# A minibinder against a MarR family regulator from Sphingomonadales

The starting design was a 68-residue, four-helix minibinder, modelled lying against one helix and the neighbouring strands of its target, a MarR family transcriptional regulator from Sphingomonadales. Nothing was measured in the lab: every structure was computed, and each effect was judged from a prediction of the interface.

Target sequence: MNEARDNLGPLDRLAGYHFRRTSSAMRKDFEKAVDGLGISQVSFAVLSVISANPGIRQGEVGRMLDIQRANMVTMIGDLTKSELVTRGRDESDRRAVTLSLTPRGQDQLAASLARIQAREAKALEGLDEKQVAALIATLNAIRRNCENAD

Starting design: MSEEEVIRKYKKVAKLAGELADKYKDDPKKFSEAMRKRLKELDEETRRNLAKRADERQNWFLARVFRE

Co-folded model of the target and the binder:
């Protein structure tokens, strides 16, 4: 029997509750997709941003992804120790730590992305491209509203 | 410990963590050592309350260090 849902009372009308449940399910799917590759959802996001922006400053990655500075220091340390990321210095400001993917980091990202995309395609089964684009636009709008309410 | 005290202490520690993270941004071992040294004086009750606050704020590093 595939009933829509249990009686959640007021929770059922809260978009934030439904978002939290969906996010948790997709995080578990992500973990299964990259099992054995030694990458987390957050480190995948960090590698993706560095890949798109070679030479990006560590502080900028943290700001783009809303990752606190303490977490960035230790995460970049781990990624460097695993030889996925390399540090450099900005020519205009040598105190700025800049980041690039190593060849191993590029390979790890590509392998992870392929697996993640395969599982996401299954999670999005039944949704067409317009529905997925509308979903993404809606999520972005909600995030901006939450950030601007401060 | 009151909720107000937890919030006030957490803000101080989080600010310190940001300052040390900036100082040791390319030296995660020194960053971690400096943080552990600065937090060693906190009693168990304070650490538990601050760890819970760190979880709520998604500061994984602080949550871990407070529980050590």
């Amino acid at each position: 029997m595939n009933e829509a849902r249990d009686n959640l009372g007021p929770l059922d009308r809260l978009a934030g509750y439904h978002f939290r449940r969906t996010s948790s399910a997709m995080r578990k799917d992500f973990e299964k997709a990259v099992d054995g590759l030694g990458i987390s959802q957050v480190s995948f996001a960090v590698l993706s941003v560095i890949s798109a922006n070679p030479g990006i400053r560590q502080g900028e990655v943290g700001r783009m992804l809303d990752i606190q500075r303490a977490n960035m220091v230790t995460m970049i340390g781990d990624l460097t120790k695993s030889e996925l990321v390399t540090r450099g210095r900005d020519e205009s400001d040598r105190r700025a730590v800049t980041l690039s993917l190593t060849p191993r980091g590029q390979d790890q990202l590509a392998a992870s992305l392929a697996r993640i995309q395969a599982r996401e395609a299954k999670a999005l089964e039944g949704l067409d491209e317009k529905q997925v684009a509308a979903l993404i636009a809606t999520l972005n709008a909600i995030r901006r509203n939450c950030e601007n309410a401060d | 410990m009151s909720e107000e005290e937890v919030i006030r202490k957490y803000k101080k520690v989080a600010k310190l963590a940001g300052e040390l993270a900036d100082k040791y941004k390319d030296d995660p071992k020194k960053f971690s050592e400096a943080m552990r040294k600065r937090l060693k004086e906190l009693d168990e009750e304070t650490r538990r309350n601050l760890a819970k606050r760190a979880d709520e704020r998604q500061n994984w590093f602080l949550a871990r260090v407070f529980r050590e």

Much of the contact fell on the target helix running from Arg69 through Gly77. Binder Ala21 and Asp22, in the first helix, met target Arg69, with the aspartate forming a salt bridge. From the second helix, binder Pro28 rested on target Gly77, and binder Phe31 covered target Ala70, Val73 and Thr74. Between these helices, binder Lys25 and Asp26 reached target Gln58 and the strand region around Arg87, Arg89, Arg95 and Val97. Binder residues 57 to 61, spanning the turn into the fourth helix, gathered around target Gln68 and Asn71 and made several hydrogen bonds through their backbone.

Mutant 1. Binder alanine 21, which lay against target Arg69 from the first helix, was changed to isoleucine. The mutant was predicted to bind worse than the starting design. The model could not place it reliably, so its new contacts were unknown. Isoleucine branches close to the backbone and may have needed more room than the space beside Arg69 allowed.

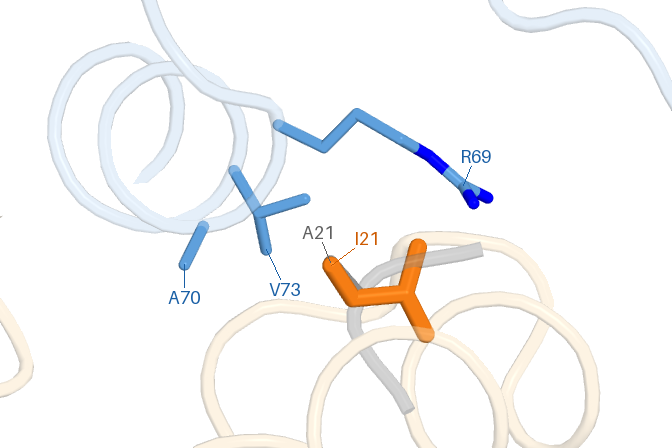
Binder alanine 21 to isoleucine near target Arg69, Ala70 and Val73, with the old side chain in gray, the new one in orange and the target's residues in blue. Each close-up shows one of several predicted models, with close polar atoms joined by dashes; the description keeps to bonds found in a majority of the models.

Mutant 2. Binder tryptophan 60, in the fourth helix, was changed to glutamate. The tryptophan had touched target Val42, Asn71 and Met75, and its backbone had hydrogen bonded to Asn71. The mutant came out about level in the prediction, and the starting design was kept. The binder sat differently, however, with Glu60 hydrogen bonding to target Ser51. Because the pose had changed, the tie did not show that a charged side chain could do the aromatic ring's job at the original site.

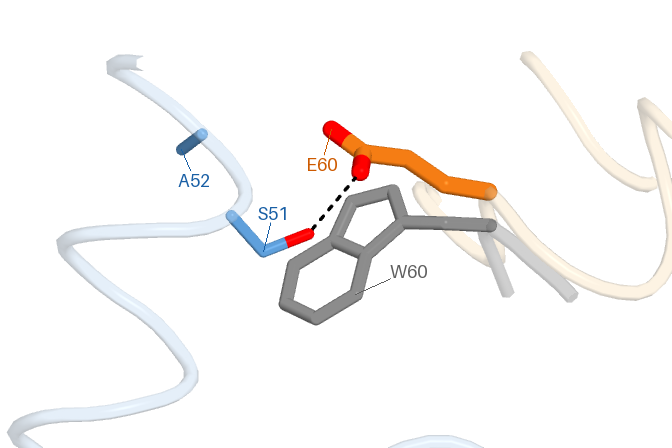
Binder tryptophan 60 to glutamate near target Ser51 and Ala52, with the old binder laid onto the new pose.

Mutant 3. Binder proline 28, which rested on target Gly77 near the start of the second helix, was changed to histidine. By the model, this mutant was less likely to bind. No dependable arrangement of the two chains emerged. Glycine has no side chain and lets a partner come very close, so the larger histidine may have crowded the target helix.

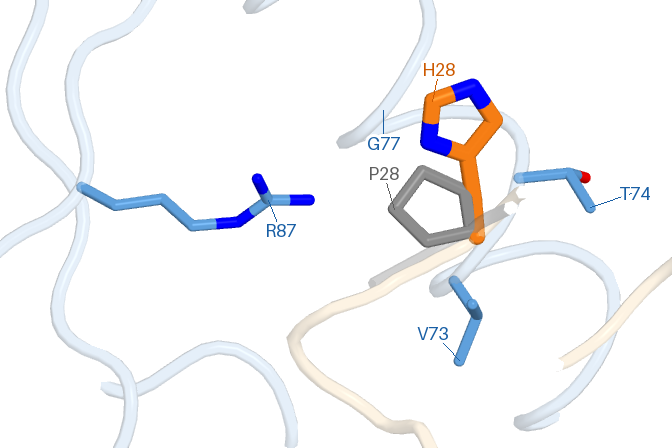
Binder proline 28 to histidine, with target Val73, Thr74, Gly77 and Arg87.

Mutant 4. The same proline 28, facing target Gly77, was changed to phenylalanine. The change was predicted to destabilize the complex, and the binder's position was again uncertain. Since a polar ring and a nonpolar ring had both fared poorly, size seemed a likelier cause than polarity. Both changes also removed proline's backbone constraint, which often suits the start of a helix, and the two effects could not be separated.

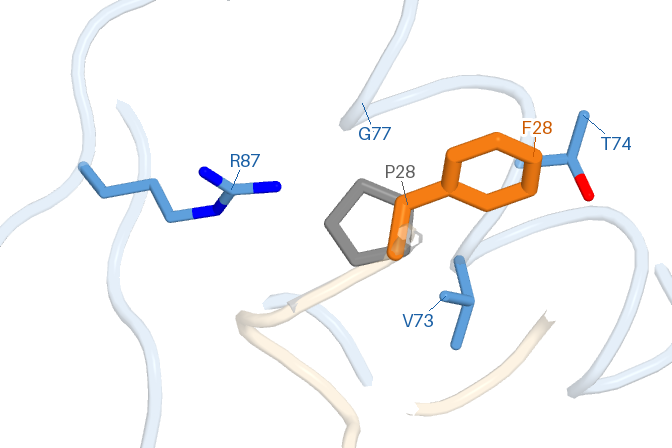
Binder proline 28 to phenylalanine, with target Val73, Thr74, Gly77 and Arg87.

Mutant 5. Binder serine 32, in the second helix, only grazed target Thr74 and was changed to alanine. Predicted binding was essentially unchanged, so the serine stayed. The alanine made no consistent contact with the target. The position appeared to lie at the rim of the interface, where losing a hydroxyl group mattered little.

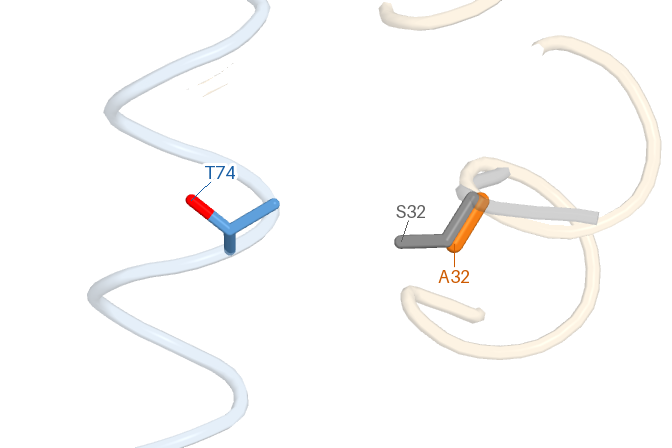
Binder serine 32 to alanine, beside target Thr74.

Mutant 6. Binder alanine 21, the small contact with target Arg69, was changed to tyrosine. This mutant came out behind in the prediction, with no trustworthy placement on the target. An aromatic ring can stack against arginine, but only if it has room. Together with the isoleucine result, this suggested that position 21 sat too close to the target for a large side chain.

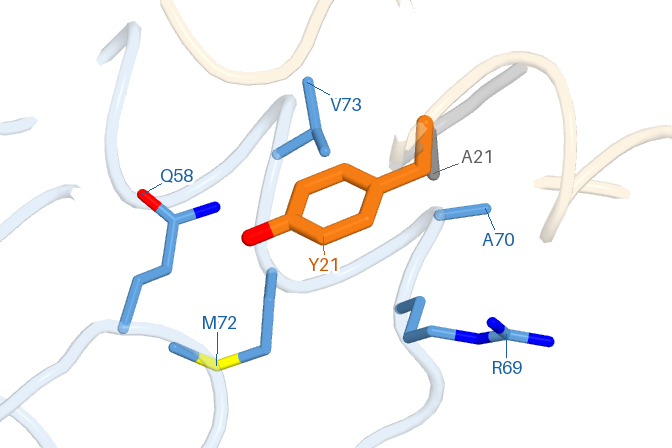
Binder alanine 21 to tyrosine, laid onto the earlier design's pose, with target Gln58, Arg69, Ala70, Met72 and Val73.

Mutant 7. Binder phenylalanine 61, in the fourth helix, was changed to methionine. Its ring had lain over target Ala70 and Thr74 while its backbone hydrogen bonded to Asn71. The model predicted worse binding and could not settle on a pose with confidence. Methionine is also hydrophobic, but it is narrow and flexible, and it may have covered this patch less well than a flat, rigid ring.

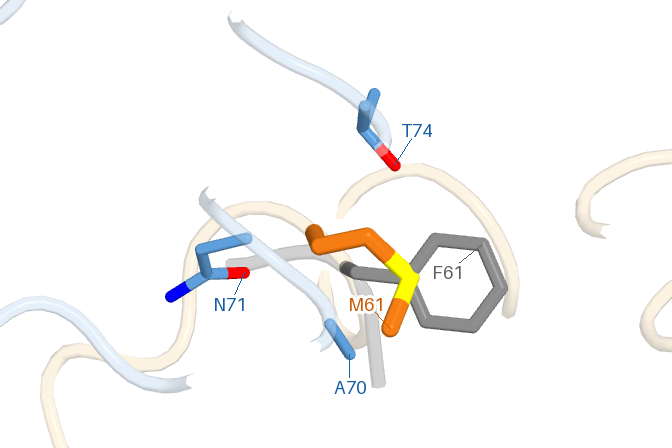
Binder phenylalanine 61 to methionine, with target Ala70, Asn71 and Thr74.

Mutant 8. Binder asparagine 59, in the loop before the fourth helix, was changed to aspartate. The asparagine had touched target Gln68 and formed a hydrogen bond with it. Binding became less likely, by the model, and the predicted complex was too uncertain to read contacts from. Aspartate has nearly the same shape but carries a negative charge and lacks the amide hydrogen bond donor. Either difference could have been unfavorable against this uncharged part of the target.

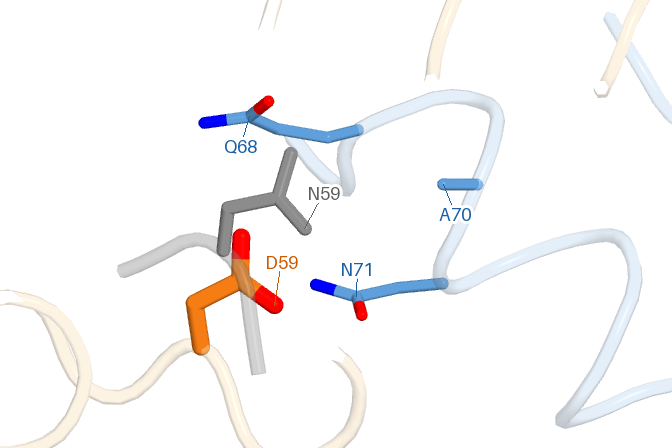
Binder asparagine 59 to aspartate, with target Gln68, Ala70 and Asn71.

Mutant 9. Binder phenylalanine 31, which spread from the second helix across target Ala70, Val73 and Thr74, was changed to leucine. The mutant was predicted to bind far better and became the best design so far. Leucine kept the contacts with Ala70 and Val73 but gave up Thr74. Meanwhile, binder Ala21 gained contact with target Ala70, and binder Pro28 with target Thr74. Binder Asp26 lost contact with target Val97, and the backbone hydrogen bond from binder Arg57 to target Gln68 disappeared. The smaller hydrophobic side chain probably let its neighbours settle closer to the target helix, which would have outweighed those losses.

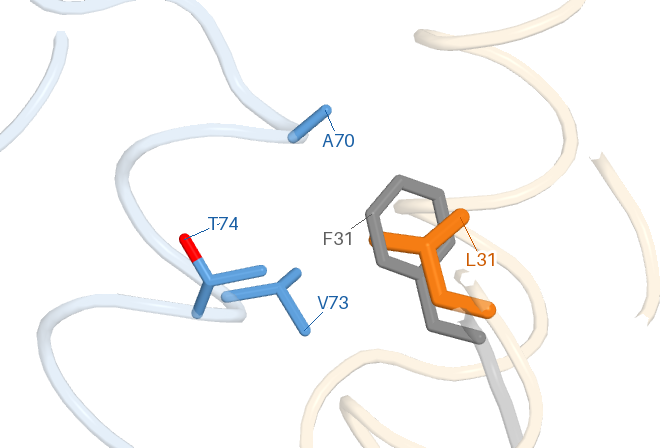
Binder phenylalanine 31 to leucine, with target Ala70, Val73 and Thr74.

Mutant 10. The new leucine 31, in contact with target Ala70 and Val73, was changed to valine. The mutant fell far behind the best design so far in the prediction and had no reliable pose. Valine is shorter than leucine and less favorable in a helix, so it may have left a gap or disturbed the second helix. If phenylalanine had been too large for the site, valine looked too small.

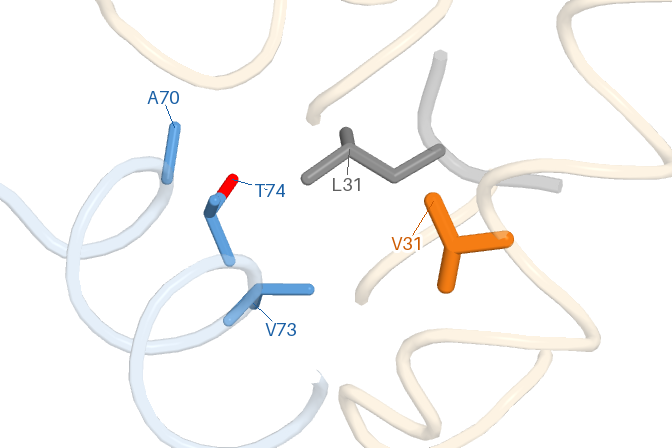
Binder leucine 31 to valine, with target Ala70, Val73 and Thr74.

Mutant 11. Binder asparagine 59 was changed to tyrosine. In the Leu31 design, the asparagine still touched target Gln68 but no longer hydrogen bonded to it. The change was predicted to stabilize the complex and was carried forward with Leu31. Tyrosine reached target Ala70 and Asn71 as well as Gln68, and the backbone hydrogen bond from binder Arg57 to target Gln68 returned. The broad, uncharged ring likely covered surface that asparagine could not reach and helped hold the loop against the target.

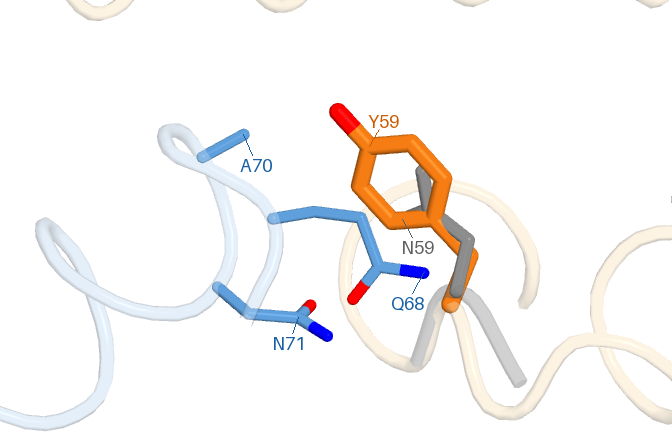
Binder asparagine 59 to tyrosine, with target Gln68, Ala70 and Asn71.

Mutant 12. Binder glycine 18, in the first helix, made only a glancing contact with target Arg69 and was changed to tryptophan. By the model, the mutant was much less likely to bind than the best design so far. The tryptophan did lie against Arg69, but binder Asp22 lost its close packing with that arginine. The bulky ring seemed to have intruded on an existing pairing, so the added contact may have cost more than it supplied.

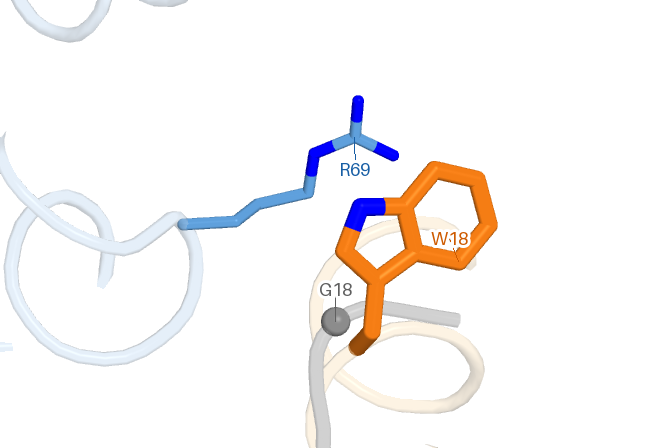
Binder glycine 18 to tryptophan, beside target Arg69.

Mutant 13. Binder leucine 31, still touching target Ala70 and Val73, was changed to valine, this time with Tyr59 present. Predicted binding was far worse, and the model again found no convincing placement. The wider contact at position 59 did not compensate, which supported the idea that position 31 needed leucine's reach or its fit within a helix.

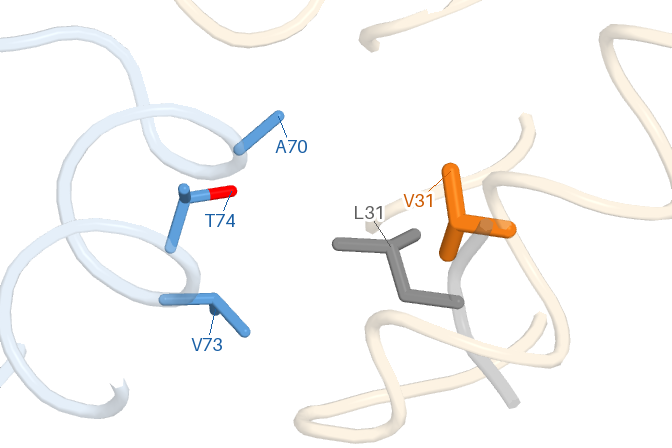
Binder leucine 31 to valine in the Tyr59 design, with target Ala70, Val73 and Thr74.

Mutant 14. Binder tyrosine 59, which spanned target Gln68, Ala70 and Asn71, was changed to threonine. The prediction put this mutant far behind the best design so far. Threonine touched only Gln68, and binder Arg57 lost its backbone hydrogen bond to that residue. A hydroxyl group on a short side chain apparently could not stand in for the ring.

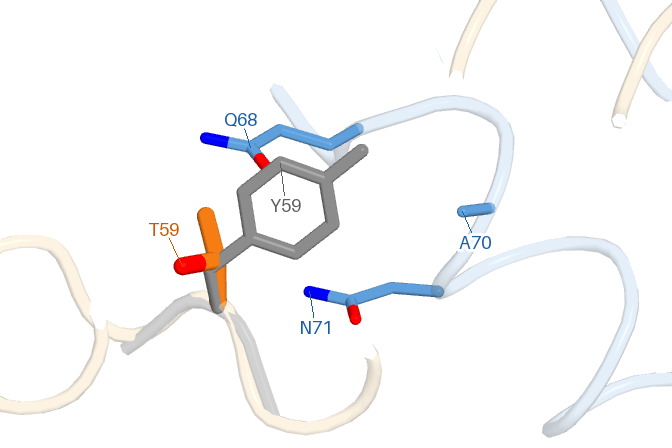
Binder tyrosine 59 to threonine, with target Gln68, Ala70 and Asn71.

Mutant 15. Binder lysine 25, in the loop between the first two helices, was changed to proline. At this stage the lysine touched target Val97, and its backbone hydrogen bonded to target Gln58. The mutant came out ahead in the prediction and became the best design so far, keeping Leu31 and Tyr59. Proline made the same two interactions, so the contacts did not explain the gain. It may have stiffened the loop in a suitable shape, or helped by removing a positive charge near the target's arginines.

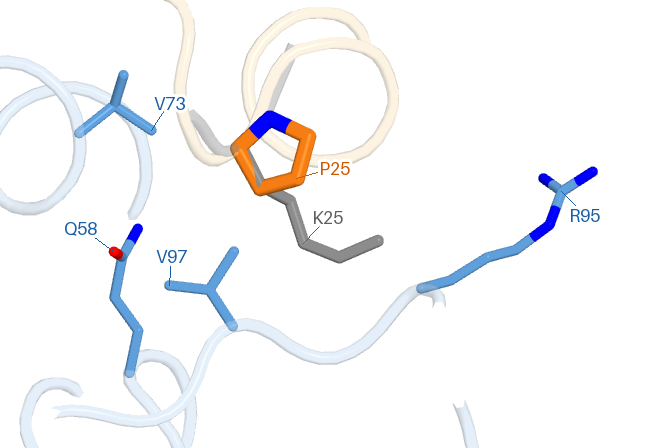
Binder lysine 25 to proline, with target Gln58, Val73, Arg95 and Val97.

Mutant 16. Binder tyrosine 59, lying across target Gln68, Ala70 and Asn71, was changed to valine. The change was predicted to destabilize the complex greatly, and the tyrosine was retained. Like threonine, valine reached only Gln68, and the backbone hydrogen bond from binder Arg57 was lost. The two side chains share a short, branched shape but differ in polarity, which pointed to tyrosine's size and shape as the source of its advantage.

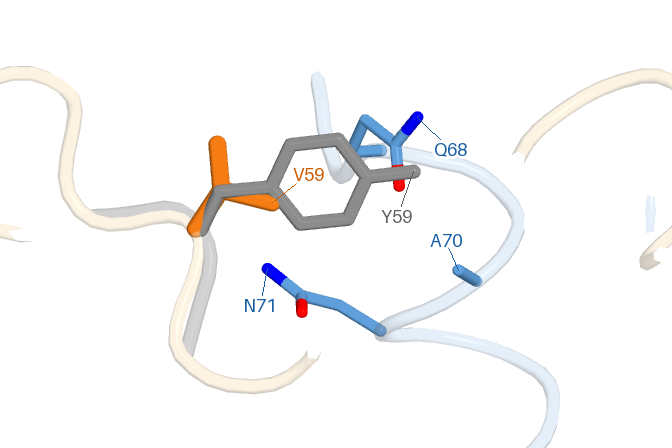
Binder tyrosine 59 to valine, with target Gln68, Ala70 and Asn71.

The best design overall was mutant 15, which carried three changes: phenylalanine 31 to leucine, asparagine 59 to tyrosine and lysine 25 to proline. It was predicted to bind far better than the starting design, and the model was confident in its interface.

Final design: MSEEEVIRKYKKVAKLAGELADKYPDDPKKLSEAMRKRLKELDEETRRNLAKRADERQYWFLARVFRE

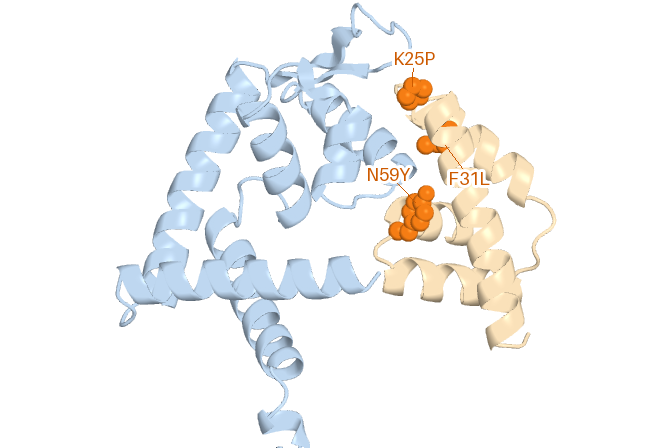
The whole final complex, with the target in pale blue, the binder in pale orange and the side chains that differ from the start as orange spheres.

The predictions favored a binder that fitted closely along the target surface from Gln68 to Met75. They preferred a medium-sized hydrophobic leucine at binder position 31, against target Ala70 and Val73, flanked by compact Ala21 and Pro28. They also favored aromatic rings at binder positions 59 and 61, with tyrosine across target Gln68, Ala70 and Asn71, and phenylalanine over target Ala70, Asn71 and Thr74. In the binder's first loop, proline did better than lysine at position 25, beside target Val97.

The modelled interface also included backbone hydrogen bonds from binder Arg57 to target Gln68, and from binder Gln58, Trp60 and Phe61 to target Asn71. Binder Asp22 and Asp26 formed salt bridges with target Arg69 and Arg89, though neither aspartate was varied. Binder Trp60 touched target Met75, but its importance remained unsettled, and serine or alanine served about equally at position 32. The predictions argued against bulky side chains at binder positions 18, 21 and 28, valine or phenylalanine in place of Leu31, methionine at 61, and aspartate or short, branched residues at 59.